Point mutations in a helical minibinder against Novosphingobium elongation factor P

Target, elongation factor P from Novosphingobium (possibly a single domain): MTRTMKPLLVSALALSAGLALAAPGGQIGALPMGDFVCELPGDATGPAGVHQAEEDFTVVNATTYTNFEGRGSYLLTGTQVVMTSGPKQGEKYHRISANFLRKLAPDGSDSTLRCIRRVTNNR

Starting design, a 71-residue minibinder: SQERLNELIVQARQVLVQMVQEGKSEEVFEQLVAAFMKQAQKEGFDEKDIQQIAENFRGDWKYLVKAKAAQ

Backbone model:
Amino acid sequence: MTRTMKPLLVSALALSAGLALAAPGGQIGALPMGDFVCELPGDATGPAGVHQAEEDFTVVNATTYTNFEGRGSYLLTGTQVVMTSGPKQGEKYHRISANFLRKLAPDGSDSTLRCIRRVTNNR
Amino acid sequence: SQERLNELIVQARQVLVQMVQEGKSEEVFEQLVAAFMKQAQKEGFDEKDIQQIAENFRGDWKYLVKAKAAQ
């Protein structure tokens, strides 16, 4: 009755040893840290667009975002970002470039909302 | 360094996503979380950040497992 299968799950220890050299496939990445300012360009009758302050968020590390309501987690897989927890849970974005996201509609298509990272250091 | 912390986060999330795809148990997932926290603590990262990141991994796990089950 001494079934001891848990120590044979060496995958958990491989993380601590940094053995994740399998093809990462570009599946998991990190957004650049900083403020993503969101706006509606399709509804803009003014100069640049209509700022949607309630859509803004800040990336604070490879897993964490904050906004005016609190904080949560995000997951970047390839070019898709999903907010996996927090006030924006379930919201998704298509990453056009490192500093440029377009929010996805519920059907998975790109919406007209774009979120652009403000450069806080021009050097 | 923040870049090093981000490296640890990305490494852990690669394994986390694979565990979801392979249908690993929550017990195995929690071993990954513990290993990340231990390594980050050893490298001197701020404990408040480490605990928040661990909570984010649990959010990731719950979300991804639910999404897979809803297929």

The site lay mainly on the target's strands and adjoining loops. It combined nonpolar side chains (I28, M33, L75, V82), a group of hydroxyl-bearing residues (T63, T64, S73, T84) and the positively charged R71. All structures and binding outcomes described here were computed, not measured.

In the starting design, helix 1 placed Q2 against target M33, I9 against target N61, A62 and T63, and V10, Q14 and V17 around target I28. Binder N6 hydrogen-bonded to the backbone of target A62. Binder R13 lay against target L75 and bonded to target T63 and the backbone of A62 and Y74. On helix 3, binder Q52 hydrogen-bonded to target R71, N56 to target T64, and D60 to target S73 and T84. Binder I53 touched target T63, Y63 covered target V82 and T84, and L64 met target L75.

Each mutant was made from, and compared with, the best design up to that point, called the working design.

1. A12Q, in helix 1, ranked worse than the starting design. The binder's alanine had only grazed target L15, and the glutamine found no lasting contact. A longer, polar side chain may have been harder to accommodate at this peripheral position, although so faint a contact offered little explanation. The mutation was discarded.

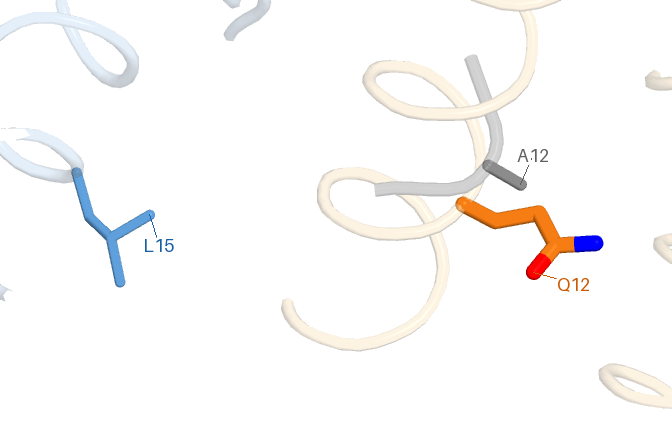
A12Q beside target L15, with the old side chain in gray, the new one in orange and target residues in blue. In every panel, a dashed line is a polar contact in that particular model; the discussion ignores those that don't recur across predictions.

2. F36D, in helix 2, gave a predicted loss. The phenylalanine had brushed target L15, whereas the aspartate had no stable partner on the target. Elsewhere, binder I53 lost its contact with target T63, and binder D60 its hydrogen bond to target S73. Replacing a large nonpolar ring with a charge may have disturbed the packing of the binder's own helices, and through it the placement of helix 3. F36 was retained.

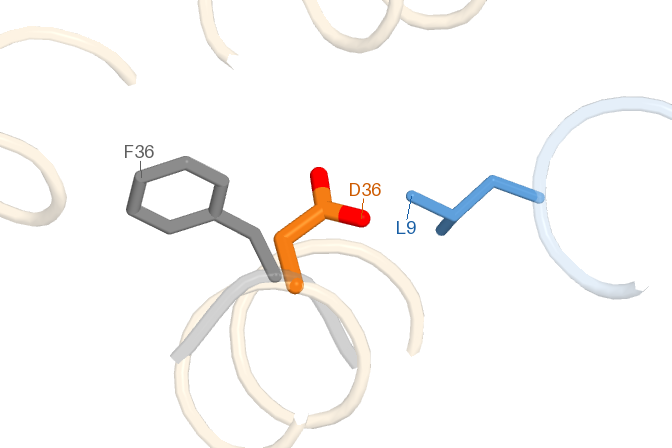
F36D with target L9, the old binder superimposed on the new pose.

3. D60T, in helix 3, was computed to be favorable. Threonine preserved the aspartate's hydrogen bonds to target S73 and T84 and also packed against T84, while binder V17 gained a contact with target L75. A neutral hydroxyl costs less to remove from water than a carboxylate, and threonine adds a methyl group, so it plausibly suited this uncharged patch better. The mutant became the working design.

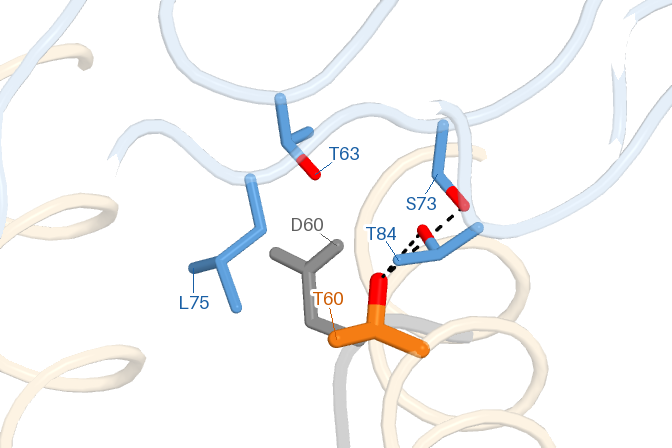
D60T among target T63, S73, L75 and T84.

4. F36Y made the binder less likely to bind, by the model, than the D60T working design. Neither ring was in sustained contact with the target, so the interface did not account for the result. Together with F36D, it suggested that added polarity at this position was poorly tolerated within the binder's fold. Phenylalanine was kept.

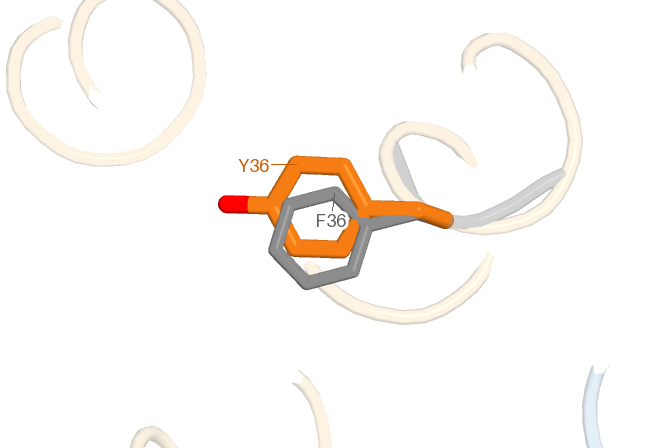
F36Y, with the old binder superimposed on the new pose and no target residue near enough to be drawn.

5. N6D, in helix 1, was predicted to be neutral. Like asparagine, aspartate rested against target A62 and hydrogen-bonded to its backbone, and it additionally touched target N61. The two side chains are nearly identical in size and shape, which probably let them fit this loop about equally well despite the difference in charge. The working design kept N6.

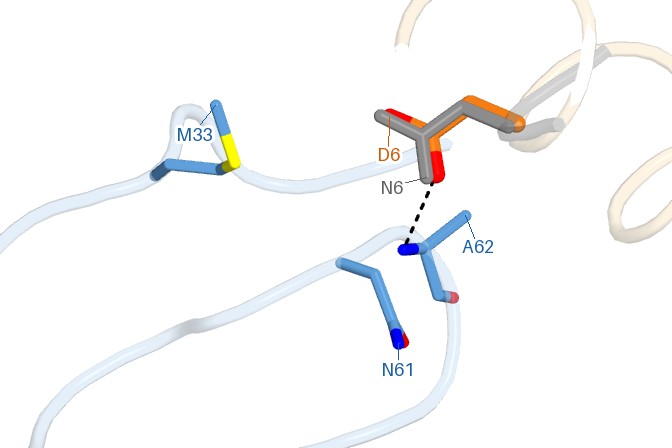
N6D near target M33, N61 and A62.

6. N6W produced a large predicted loss. Asparagine had sat against target A62, bonded to its backbone, but the tryptophan mutant could not be placed reliably on the target, so no new contacts could be assigned. Since aspartate had been tolerated, a likely reading is that the bulky indole did not fit a space suited to a short polar group. The mutation was rejected.

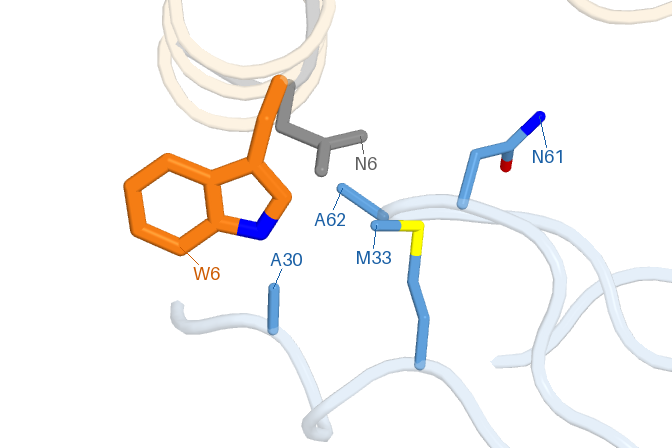
N6W overlaid on the earlier design's pose, with target A30, M33, N61 and A62.

7. Q2R, at the start of helix 1, was computed to be unfavorable. Arginine lay against target M33 as glutamine had, but the binder shifted on the target. The added positive charge found no salt-bridge partner there. The shift may have contributed to the loss, though the unchanged local contact left the cause unclear. Q2 stayed.

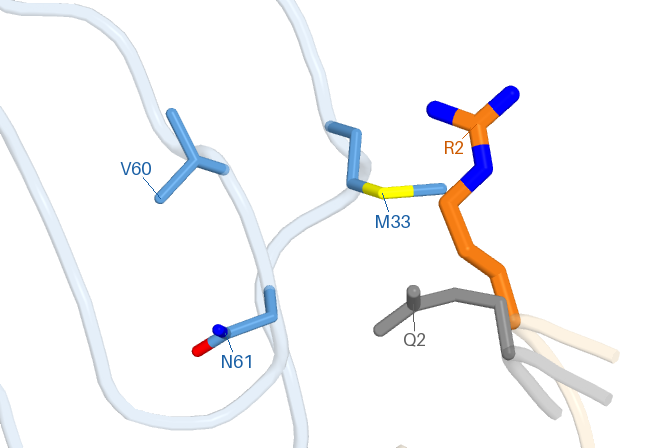
Q2R alongside target M33, V60 and N61.

8. N56D, in helix 3, ranked far better than the working design. Aspartate retained the asparagine's hydrogen bond to target T64 and its contacts with T63 and S73, while adding packing against T64 and a salt bridge to target R71. The binder also repositioned, and its Q21 reached target P24. The gain most plausibly came from pairing a negative charge with the arginine while preserving a shape that already fitted. N56D was carried forward with D60T.

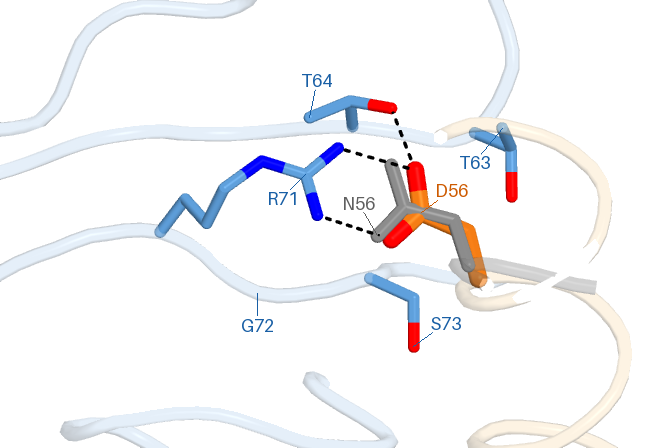
N56D facing target T63, T64, R71, G72 and S73.

9. R13L, in the binder's helix 1, brought a predicted gain. Arginine had hydrogen-bonded to target T63 and the backbone of Y74, and had lain against T63 and L75. Leucine gave up those bonds and settled against target I28 and L75. Joining these nonpolar residues was apparently worth more than hydrogen bonds that required partly burying a charge. The working design became R13L/N56D/D60T.

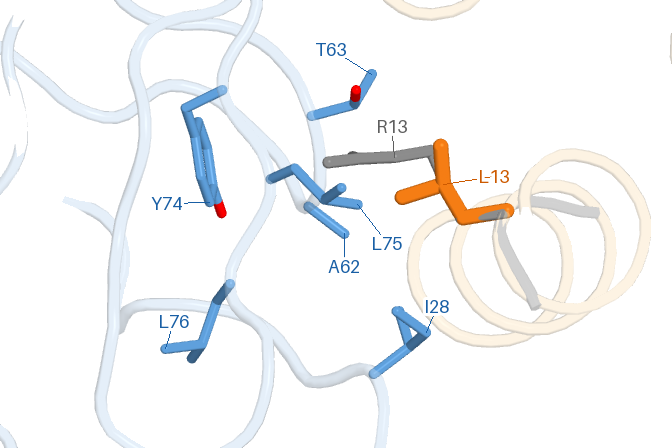
R13L amid target I28, A62, T63, Y74, L75 and L76.

10. Q11W, in helix 1, left the ranking about the same. Glutamine had touched target L13, and tryptophan leaned on target S16 instead. The large ring thus exchanged one peripheral contact for another, seemingly without finding a pocket that would reward its size. It was not adopted.

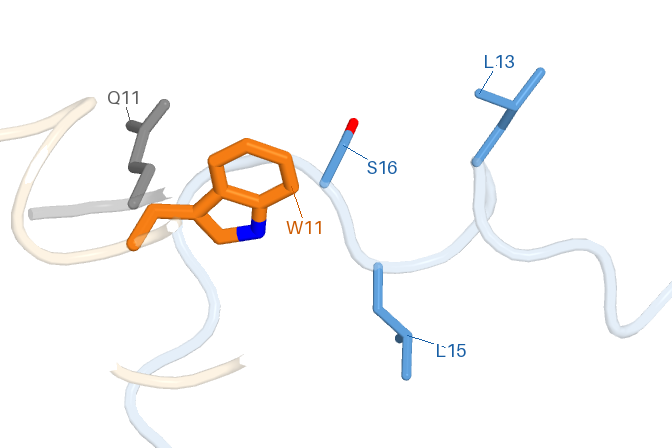
Q11W with target L13, L15 and S16.

11. Q52D, in helix 3, was computed to be neutral. Glutamine lay against target R71, no longer hydrogen-bonded to it as in the starting design. Aspartate kept the contact and added a salt bridge. Because binder D56 already paired with that arginine, a second carboxylate may have had little to contribute. Q52 remained in the working design.

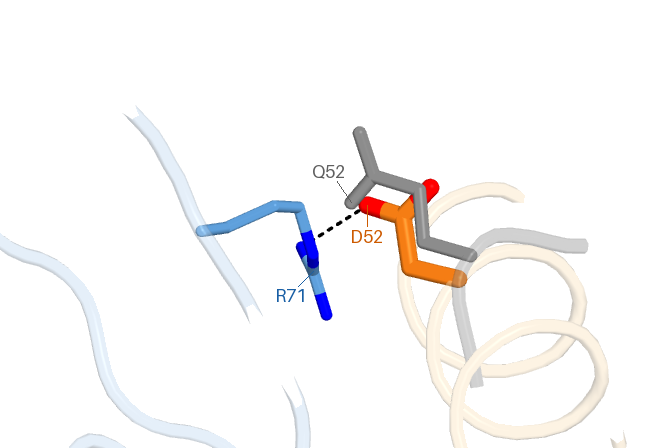
Q52D next to target R71.

12. Q52N yielded neither a predicted gain nor a loss. The shorter amide still reached target R71, as glutamine had, which suggested that this contact did not depend on exact side-chain length. The working design was unchanged.

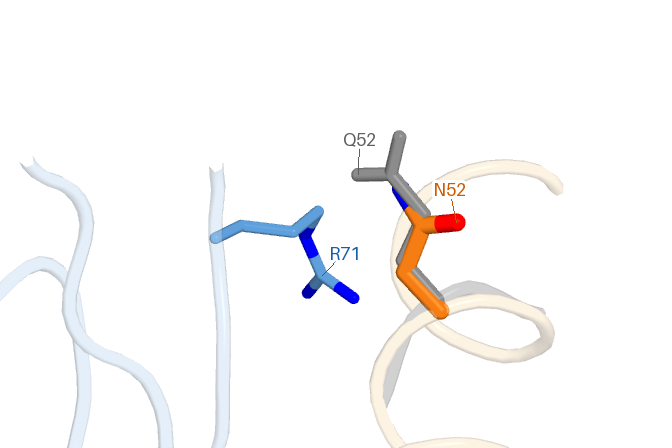
Q52N beside target R71.

13. Q52L was about as likely to bind, by the model, as the working design. Leucine took over the glutamine's contact with target R71, although its side chain cannot form hydrogen bonds. With amide, acidic and nonpolar residues all ranking alike, binder position 52 appeared to supply only a loose, chemically undemanding contact. Glutamine was kept.

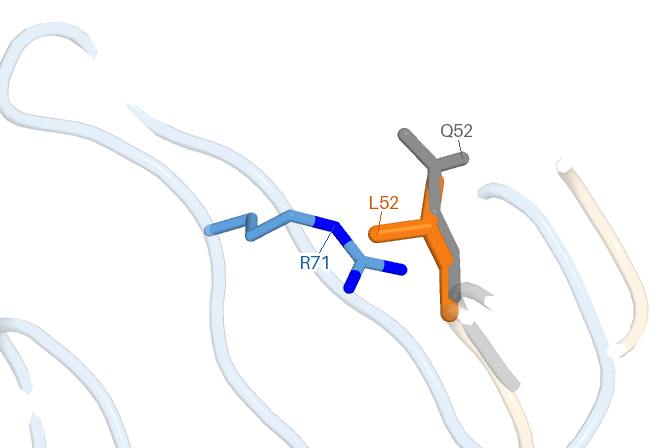
Q52L shown with target R71.

14. L64M, in helix 3, was predicted to be neutral. Both leucine and methionine rested on target L75. The more flexible methionine presumably offered a similar nonpolar surface to the same partner, and it was not carried forward.

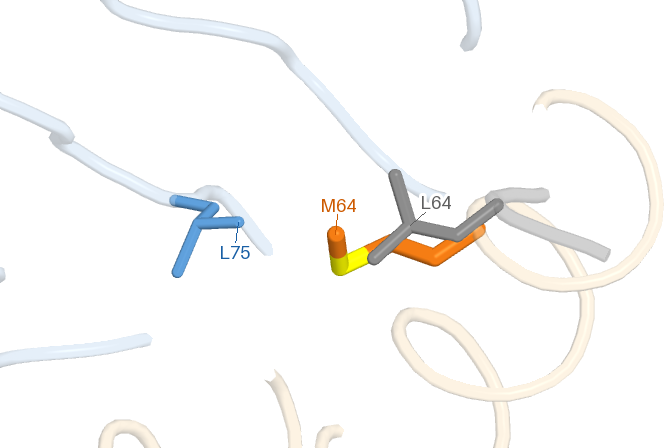
L64M near target L75.

15. Q11F ranked level with the working design. The glutamine's contact with target L13 was lost, and phenylalanine only skimmed target L9. As with tryptophan, an aromatic ring brought no advantage, and the lack of a penalty implied that the original contact contributed little. Q11 was retained.

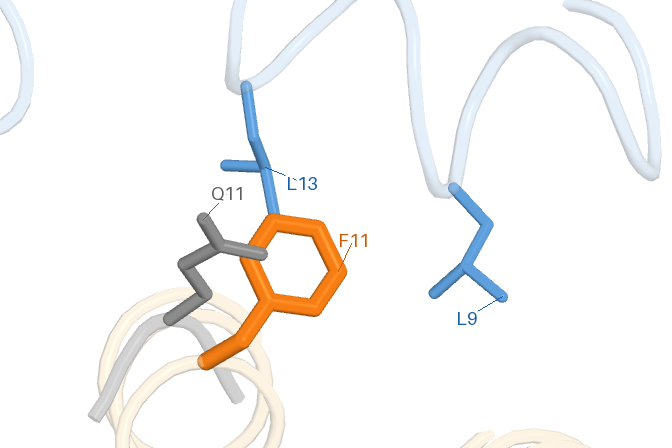
Q11F with target L9 and L13.

16. L64F made no appreciable difference to predicted binding. Phenylalanine maintained the leucine's contact with target L75 and extended to target T84. Leucine, methionine and phenylalanine therefore seemed to cover L75 about equally well, and the extra reach went unrewarded. Leucine stayed in place.

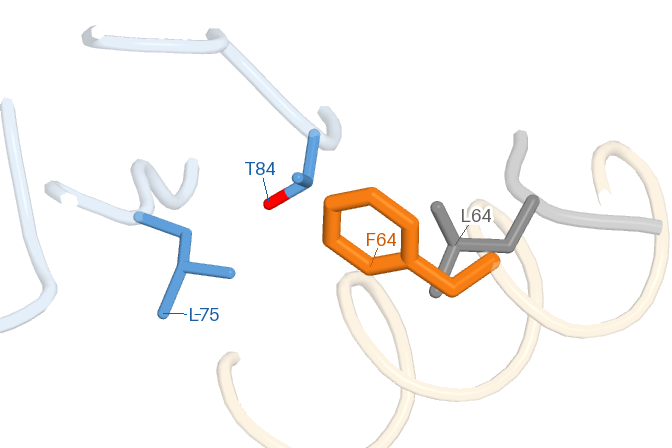
L64F beside target L75 and T84.

17. Q11D was computed to be neither favorable nor unfavorable. Aspartate gave up the contact with target L13 and made only a glancing one with target L9. That a small acid ranked like glutamine and two aromatic residues pointed to a minor role for binder position 11. The mutation was set aside.

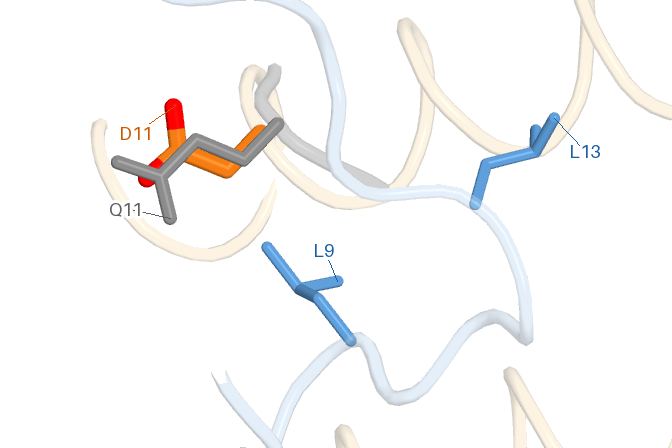
Q11D near target L9 and L13.

18. Q21I, in helix 1, ranked about the same as the working design. Isoleucine met target P24, as glutamine had. A nonpolar side chain is a reasonable partner for a proline ring, but the methylene groups of glutamine may already have served that purpose at this edge of the site. Q21 was kept.

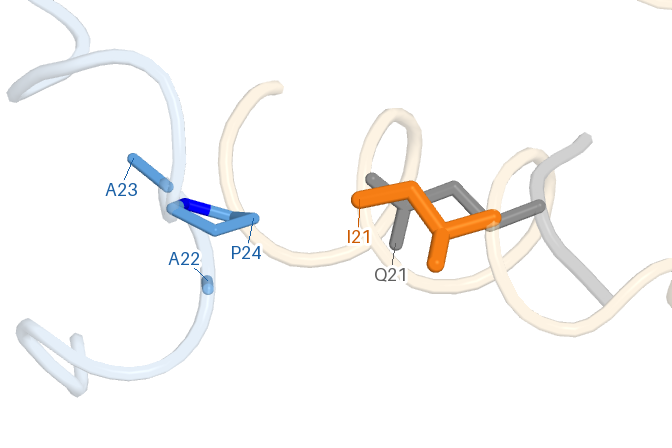
Q21I alongside target A22, A23 and P24.

19. Q2W was predicted to have little effect. Tryptophan preserved the glutamine's contact with target M33 and added one with target N61. Bulk was thus tolerated at this end of helix 1, hinting that the earlier loss with arginine had more to do with its charge or the shifted pose than with size. The mutation was not adopted.

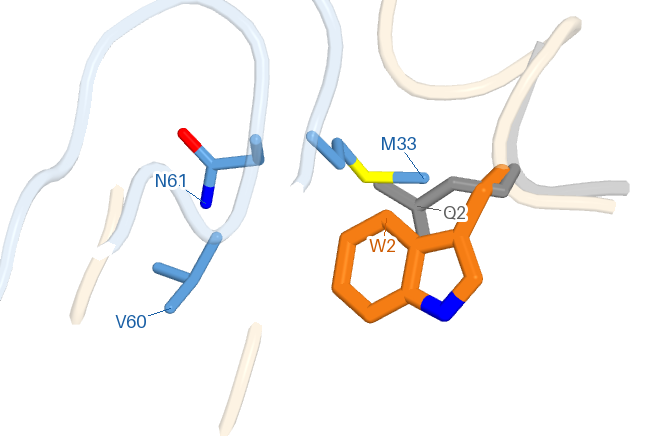
Q2W with target M33, V60 and N61.

The best design overall was R13L/N56D/D60T. It ranked far better than the starting design, and its interface was predicted with confidence.

Final sequence: SQERLNELIVQALQVLVQMVQEGKSEEVFEQLVAAFMKQAQKEGFDEKDIQQIAEDFRGTWKYLVKAKAAQ

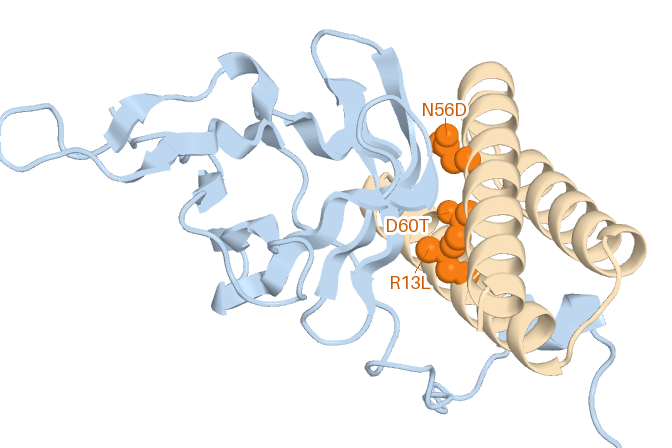
The whole final complex, with the target in pale blue, the binder in pale orange and the side chains changed by R13L/N56D/D60T as orange spheres.

Against this target, the predictions favored a binder that presented a largely nonpolar face from helix 1 and short polar side chains from the middle of helix 3. The largest predicted gain came from aspartate at binder position 56, paired with target R71 and hydrogen-bonded to target T64. At position 60, neutral threonine was preferred to aspartate for bonding to target S73 and T84. At position 13, leucine was preferred to arginine, and it joined binder V10, Q14, V17 and L64 in covering target I28 and L75.

Binder position 6 suited a short polar residue, asparagine or aspartate, able to bond to the backbone of target A62, and position 64 accepted each of the sizeable nonpolar residues tried. Binder I9, against target N61 to T63, and binder Y63, against target V82, T84, Q89 and G90, also belonged to the final interface, but like V10, Q14 and V17 they were never varied. Substitutions at binder positions 11, 21 and 52 offered no predicted benefit, even when they added a second salt bridge to target R71. The predictions argued against tryptophan at binder position 6 above all, and also against arginine at position 2, glutamine at position 12 and more polar replacements for F36, a residue that probably mattered through the binder's own fold.